# Substitutions in a minibinder against a polymerase beta nucleotidyltransferase domain

The target is a polymerase beta nucleotidyltransferase domain-containing protein from unclassified Spirochaetota.

Target sequence: MLNYSIDFDYEKKYLEILKNIILFKCKDTNCKIFLFGSRARQKYRRDSDYDIGFENIDKKTFLKLKWDIEIEIEESIVPHSIDLINFDEADNNFKKYALKDIIVWKN

Starting binder sequence: NEESREKEDARLKLRRLKREFEYIEKRRGAVKEAIENSGDDDDYAEEIELFIEKLEEYLKRLEKAIKEFAELAEELEQ

All structures and binding outcomes here are computed predictions, not measurements.

## Mutant 1

Glu20→Ser + Asp41→Gly + Tyr58→Arg in the binder is expected to raise affinity for the target substantially. Tyr58, on the binder's second helix, lies against target Trp67 and Ile71. Arginine keeps that contact and adds salt bridges to target Glu70 and Glu74, so its long stem and charged tip plausibly suit this greasy patch edged with acids. Ser20 grazes Glu74, and position 41 stays clear of the target. Glu74 also gains binder Leu62 as a neighbour while losing its salt bridges to binder Lys13 and Arg16. No substitution can take sole credit, and all three enter the incumbent, the best design so far.

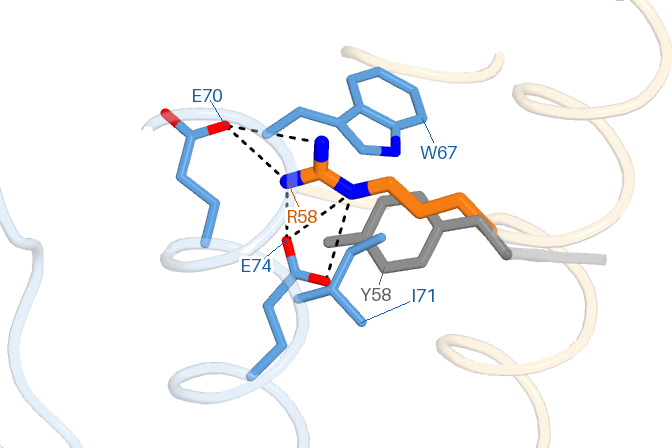
Tyr58→Arg beside target Trp67, Glu70, Ile71 and Glu74, with the old side chain gray, the new one orange and target residues blue. Throughout, dashed lines are the polar contacts of just the one model drawn; the text counts only contacts that most of the models share.

## Mutant 2

Relative to the incumbent, Lys13→Val + Lys54→Thr + Arg58→Asn + Arg61→Leu makes the predicted interaction much weaker. In the incumbent, Lys13 on the first helix hydrogen-bonds to the backbone of target Ile73, Glu74, Ser76 and Val78, which a valine side chain cannot do. Lys54 rests on target Trp67, while Arg58 and Arg61 pair with target glutamates. The mutant cannot be placed reliably, perhaps because so much positive charge leaves an acidic surface at once.

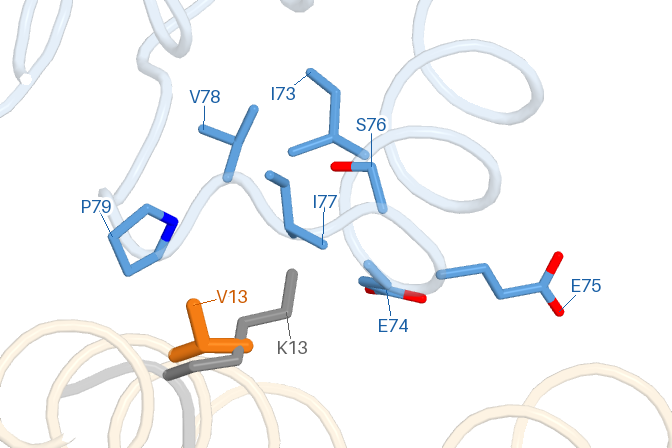
Lys13→Val laid onto the incumbent's pose, beside target Ile73 through Pro79.

## Mutant 3

Here Glu2→Lys + Arg5→Gly + Glu6→Pro + Leu17→Tyr sharply lowers predicted binding. Glycine removes the side chain that pairs with target Asp7 and leans on target Tyr10 and Arg46. Glycine and proline side by side may also unravel the start of the first helix, and tyrosine could crowd target Glu74, where Leu17 sits. With no dependable model of the complex, these remain inferences.

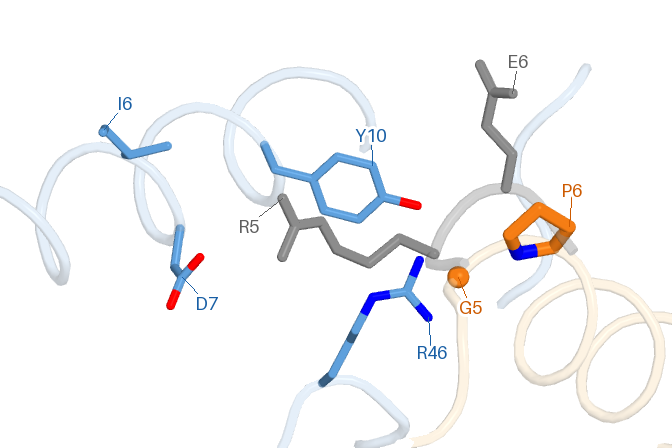
Arg5→Gly and Glu6→Pro near target Ile6, Asp7, Tyr10 and Arg46.

## Mutant 4

Arg5→Trp + Glu6→Leu + Asp9→Lys + Lys54→Glu is expected to lower affinity greatly. Binder Asp9 hydrogen-bonds to target Tyr10 and Tyr14 and forms a salt bridge with target Arg46, so lysine brings a like charge to that arginine. The binder settles differently, with Lys9 keeping only target Pro79 and Glu54 off target Trp67. Trp5 finds target Arg46, Asp47 and His80, and Leu6 finds Tyr10 and Pro79, but these contacts apparently do not compensate.

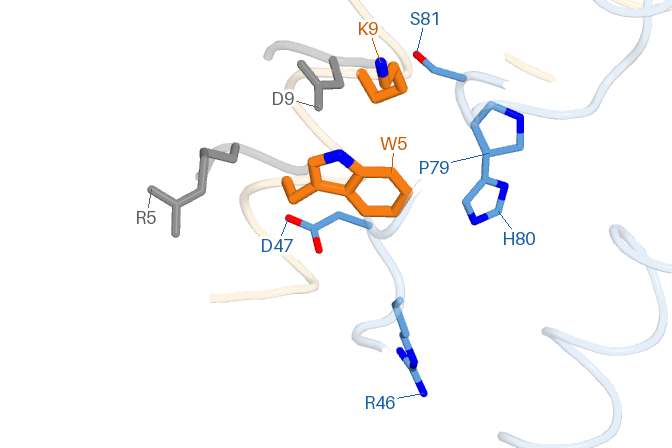
Arg5→Trp and Asp9→Lys with the old binder laid onto the new pose, near target Arg46, Asp47, Pro79 and His80.

## Mutant 5

Compared with the incumbent, Arg5→Glu + Lys54→Glu + Arg61→His + Leu62→Lys makes the modelled interaction far weaker. The charge reversals would put acids beside target Asp7 and Trp67. Histidine is shorter than Arg61 and mostly neutral, a poor partner for target Glu75, and Leu62's contact with target Glu74 changes too. The placement is uncertain, though a more negative binder probably suits this acidic face badly.

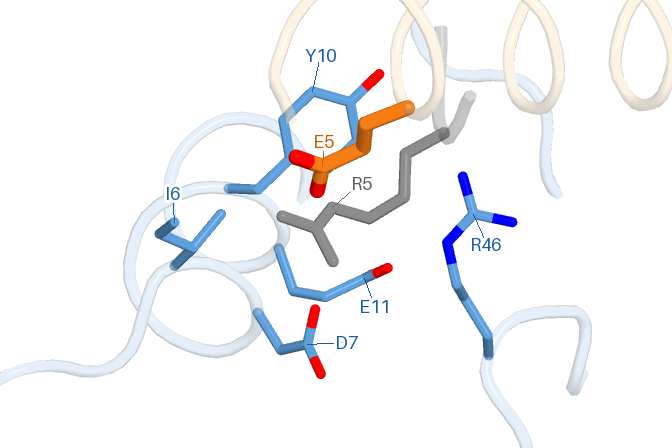
Arg5→Glu laid onto the incumbent's pose, near target Asp7, Tyr10, Glu11 and Arg46.

## Mutant 6

Glu6→Val + Glu8→Gln + Asp9→Asn + Arg16→His lowers computed binding steeply. Binder Glu8 and Asp9 both form salt bridges with target Arg46, and their amide counterparts keep the shape but lose the charge. Glu6 only brushes target Tyr10, and Arg16 only skims target Pro79, His80 and Ser81. Neutralizing the acids therefore seems the likelier cause, although no credible pose emerges to check this.

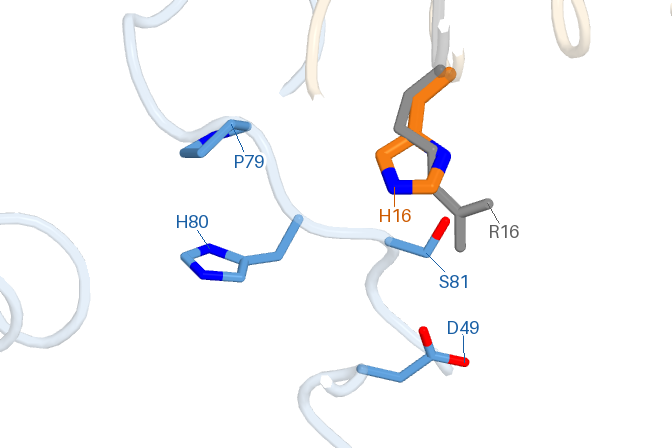
Arg16→His laid onto the incumbent's pose, near target Asp49, Pro79, His80 and Ser81.

## Mutant 7

Arg5→Asn + Arg16→Gln + Glu49→Lys + Ala73→Val is expected to raise affinity for the target. Asn5 gives up the salt bridge to target Asp7, but stays against target Tyr10 and adds a hydrogen bond to target Arg46. Where Arg16 merely skimmed the target's loop, Gln16 hydrogen-bonds to the backbone of Val78 and His80 and nestles against Pro79. Amides can both donate and accept hydrogen bonds, which may suit these loops.

Binder Arg15 and Arg19 gain salt bridges to target Asp47 and Asp49 respectively, while binder Glu8 loses its bridge to Arg46. Binder positions 49 and 73 make no lasting contact. The gain belongs to the set, and all four substitutions carry forward in the new incumbent.

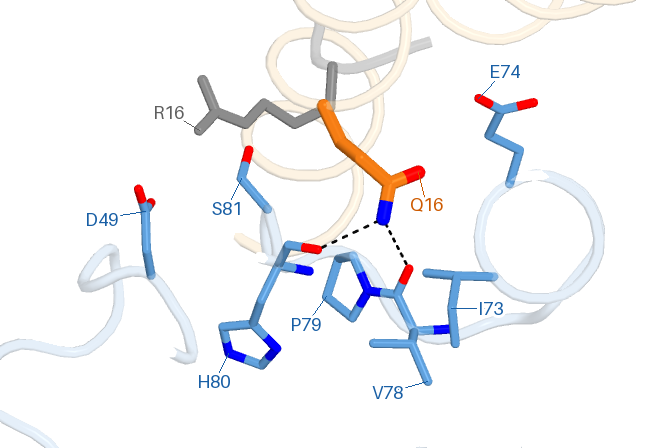
Arg16→Gln beside target Val78, Pro79, His80 and Ser81.

## Mutant 8

Against this incumbent, Leu12→Ala + Tyr23→His + Ile24→Phe + Arg58→Glu makes the predicted interaction much weaker. Glu58 trades salt bridges with target Glu70 and Glu74 for a like charge near Glu74, and slips off target Trp67. Leu12 fits against target Asp47, Pro79 and His80, whereas alanine scarcely reaches Pro79. His23 makes no steady contact, and binder Arg15 lets go of Asp47. Phe24 does cover Trp67 and target Ile71, but repulsion and lost packing probably outweigh it.

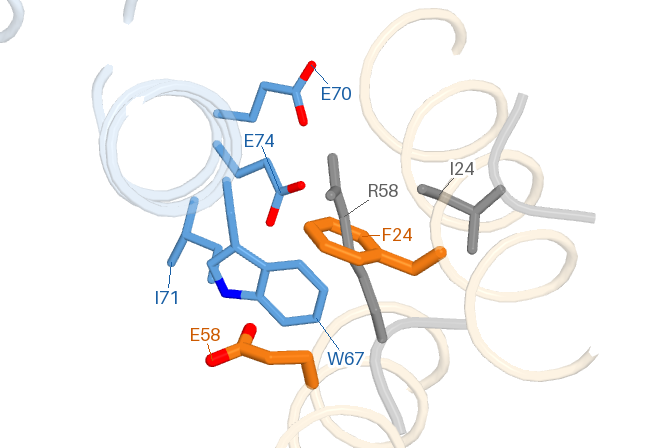
Arg58→Glu and Ile24→Phe beside target Trp67, Glu70, Ile71 and Glu74.

## Mutant 9

Here Ile24→Val + Arg27→Glu + Leu55→Ile lowers predicted binding by a wide margin. All three original side chains sit by target Trp67, with Leu55 firmly against it and the others at its fringe. The mutant docks differently: Val24 meets target Ile77, Ile55 meets target Pro79, and Glu27 pairs with the target's Lys13 and hydrogen-bonds to its Tyr14. The light original contacts of Ile24 and Arg27 do little to explain such a shift.

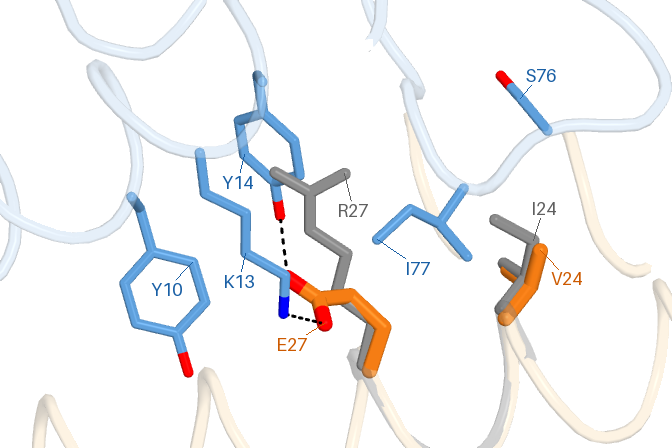
Arg27→Glu and Ile24→Val with the old binder laid onto the new pose, near target Lys13, Tyr14 and Ile77.

## Mutant 10

Glu8→Ile + Arg27→Glu + Leu76→Ala is expected to reduce affinity considerably. Ile8 loses a faint contact with target Arg46, and binder position 76 touches nothing in either design. The pose changes again, with Glu27 now at target Arg46 and Pro79. Both mutants carrying Arg27→Glu relocate, which suggests, without isolating it, that an acid here disfavors the original arrangement.

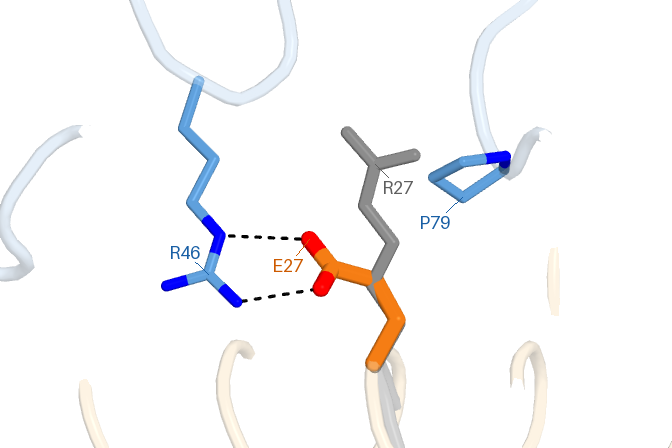
Arg27→Glu with the old binder laid onto the new pose, beside target Arg46 and Pro79.

## Mutant 11

Relative to the incumbent, Glu36→Lys + Leu50→Thr + Leu55→Ile makes the modelled interaction neither stronger nor weaker. Binder positions 36 and 50 lie off the interface. Ile55 remains hydrophobic but touches target Trp67 more lightly than leucine does. That loosening appears tolerable, so Leu55→Ile alone is unlikely to explain mutant 9. The incumbent stays.

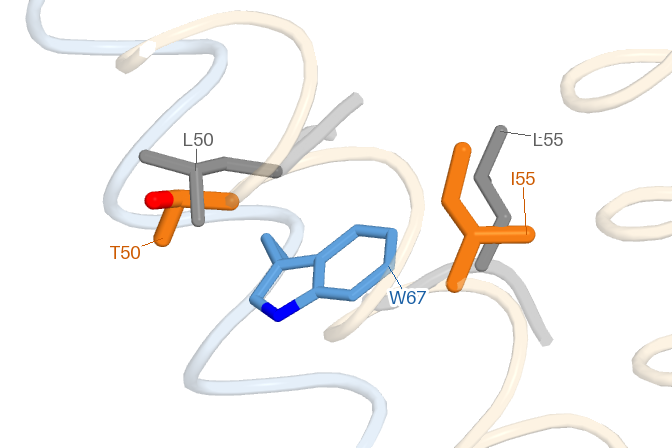
Leu55→Ile and Leu50→Thr, shown with target Trp67.

## Mutant 12

Asn5→Ile + Ser20→Asp + Arg61→Lys + Leu62→His markedly lowers predicted binding. Ile5 keeps target Tyr10 but loses the hydrogen bonds to target Arg46, and binder Asp9 parts from Tyr10. Ser20 hydrogen-bonds to target Glu74 in the incumbent, whereas aspartate sets a like charge beside it. Lys61 preserves the salt bridge to target Glu75, and His62 adds a hydrogen bond to Glu74, so positions 5 and 20 are the likelier sources of the loss.

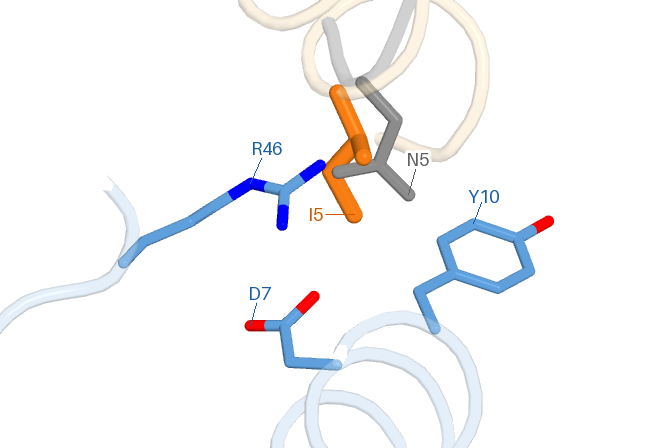
Asn5→Ile near target Asp7, Tyr10 and Arg46.

## Mutant 13

Asp9→Asn + Leu12→Val + Lys13→Arg + Leu62→Ile is expected to lower affinity drastically. Each swap looks conservative, yet no trustworthy complex results. Asn9 lacks the charge to pair with target Arg46, and arginine's broad tip may not fit the target backbone pocket that holds binder Lys13. Valine and isoleucine branch close to the main chain, so they may fit less well than the leucines against target Pro79 and Glu74.

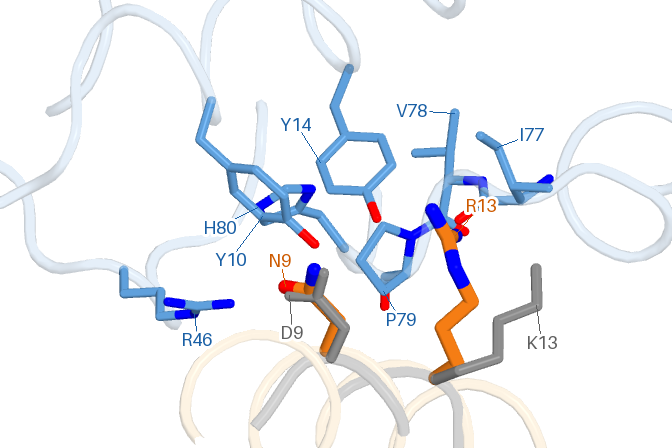
Lys13→Arg and Asp9→Asn laid onto the incumbent's pose, near target Tyr10, Tyr14, Arg46, Val78 and Pro79.

## Mutant 14

Next to the incumbent, Lys7→Leu + Leu50→Thr + Glu77→Leu leaves the predicted interaction about as strong. None of these binder positions holds a steady contact with the target before or after, which probably explains why changes in charge and hydrophobicity matter so little. They are not kept.

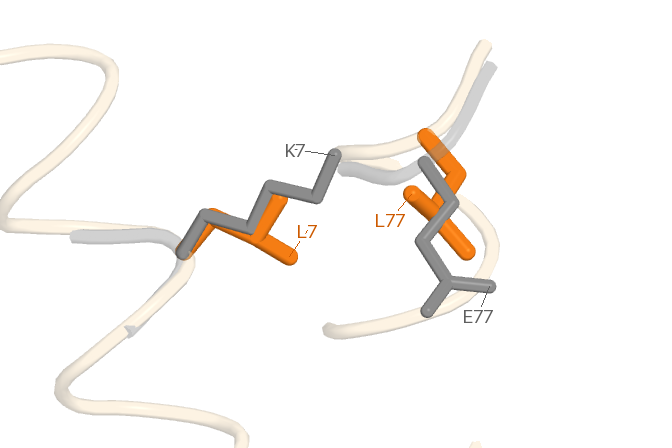
Lys7→Leu and Glu77→Leu, with no target residue close enough to draw.

## Mutant 15

Here Lys13→Gln + Gln16→Met + Arg27→Ser + Leu62→Ile greatly lowers computed binding. Glutamine can donate hydrogen bonds, but lacks the charged amine that Lys13 offers the backbone of target Ile73, Glu74, Ser76 and Val78. Methionine cannot reproduce Gln16's bonds to the same loop, and the other swaps alter contacts with target Trp67 and Glu74. The binder's position is unresolved, as with the other Lys13 replacements, though none was made alone.

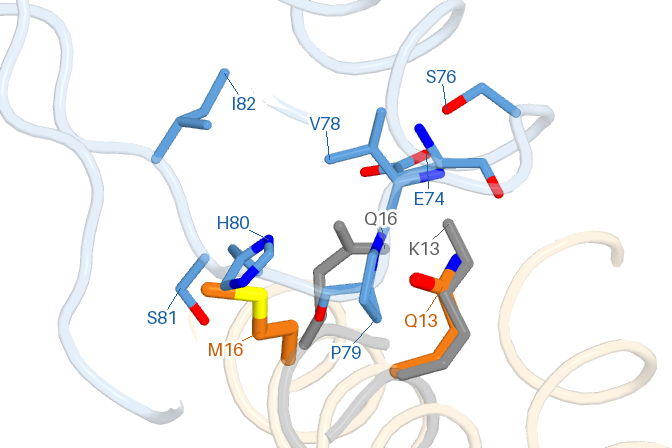
Gln16→Met and Lys13→Gln laid onto the incumbent's pose, near target Glu74, Ser76, Val78 and His80.

## Mutant 16

Gln16→Met + Arg19→Lys + Tyr23→Lys + Lys60→Ala is expected to leave affinity essentially intact. Met16 exchanges backbone hydrogen bonds for close contact with target Glu74, His80 and Ser81. Lys19 only grazes target Asp49 and Ser81, which arginine engaged directly. Lys23 turns a glancing contact into a salt bridge with target Glu70, perhaps offsetting those losses, and position 60 stays out of contact. Gln16 thus seems replaceable in this company, but the incumbent remains.

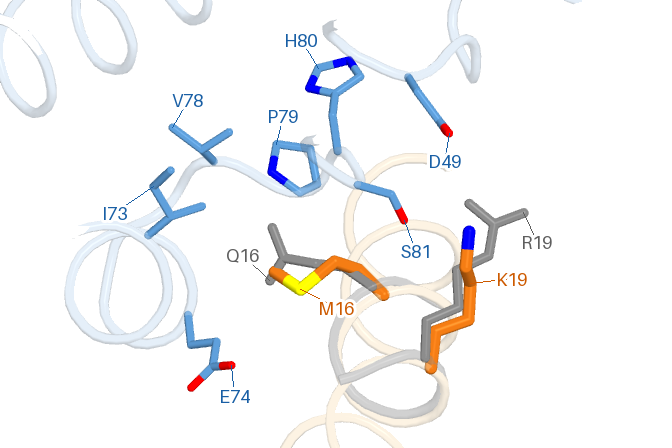
Gln16→Met and Arg19→Lys near target Asp49, Glu74, His80 and Ser81.

## Mutant 17

Relative to the incumbent, Arg15→Val + Gln16→Met + Tyr23→Ser + Lys54→His makes the predicted interaction far weaker. Val15 loses the salt bridge and backbone hydrogen bond to target Asp47, His54 leaves target Trp67, and Ser23 reaches nothing. Met16 rests only on target Ser81, while binder Leu12 withdraws from target Asp47 and His80. Since mutant 16 tolerates methionine, losing Arg15 and Lys54 without a compensating Lys23 is the more plausible explanation.

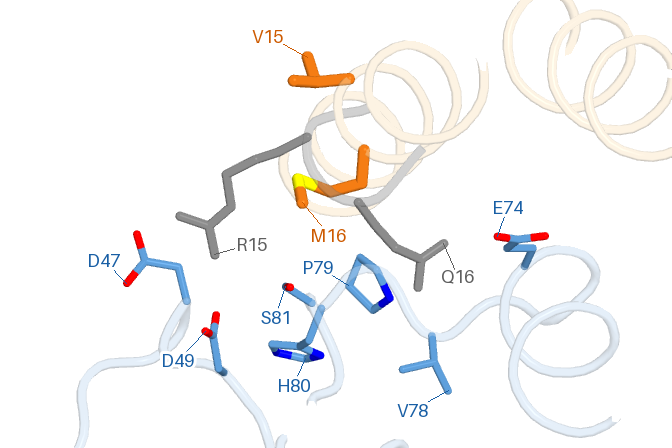
Gln16→Met and Arg15→Val near target Asp47, Asp49, His80 and Ser81.

## The final design

Mutant 7 is the best design overall, with a confidently modelled interface and much stronger predicted binding than the start. It carries Arg5→Asn + Arg16→Gln + Glu20→Ser + Asp41→Gly + Glu49→Lys + Tyr58→Arg + Ala73→Val.

Final binder sequence: NEESNEKEDARLKLRQLKRSFEYIEKRRGAVKEAIENSGDGDDYAEEIKLFIEKLEERLKRLEKAIKEFAELVEELEQ

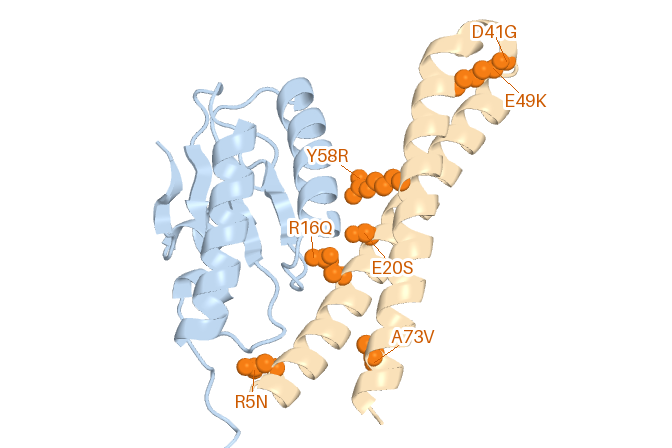
The final complex, with the target pale blue, the binder pale orange and side chains that differ from the start as orange spheres.

## What this target wants

Along the binder's first helix, the predictions favor an acid at position 9 for target Tyr10, Tyr14 and Arg46, leucine at 12 against target Pro79, and lysine at 13 for the target backbone from Ile73 to Val78. They also favor asparagine at 5 by Arg46, arginine at 15 for target Asp47, and a small neutral hydrogen-bonding residue at 20 beside target Glu74. Glutamine at 16 and arginine at 19 serve well but appear more negotiable.

On the second helix, they favor long, positively charged side chains: Lys54 over target Trp67, Arg58 spanning Trp67, Ile71, Glu70 and Glu74, and Arg61 at target Glu75. Aliphatic residues at 55 and 62 complete the contact.

The predictions disfavor acids at binder positions 20, 27, 54 and 58, replacing Asp9 or Lys13, and helix breakers near the N-terminus, while the changes at 7, 36, 50, 60 and 77 appear to matter little. Because substitutions always come in groups, each preference is an inference.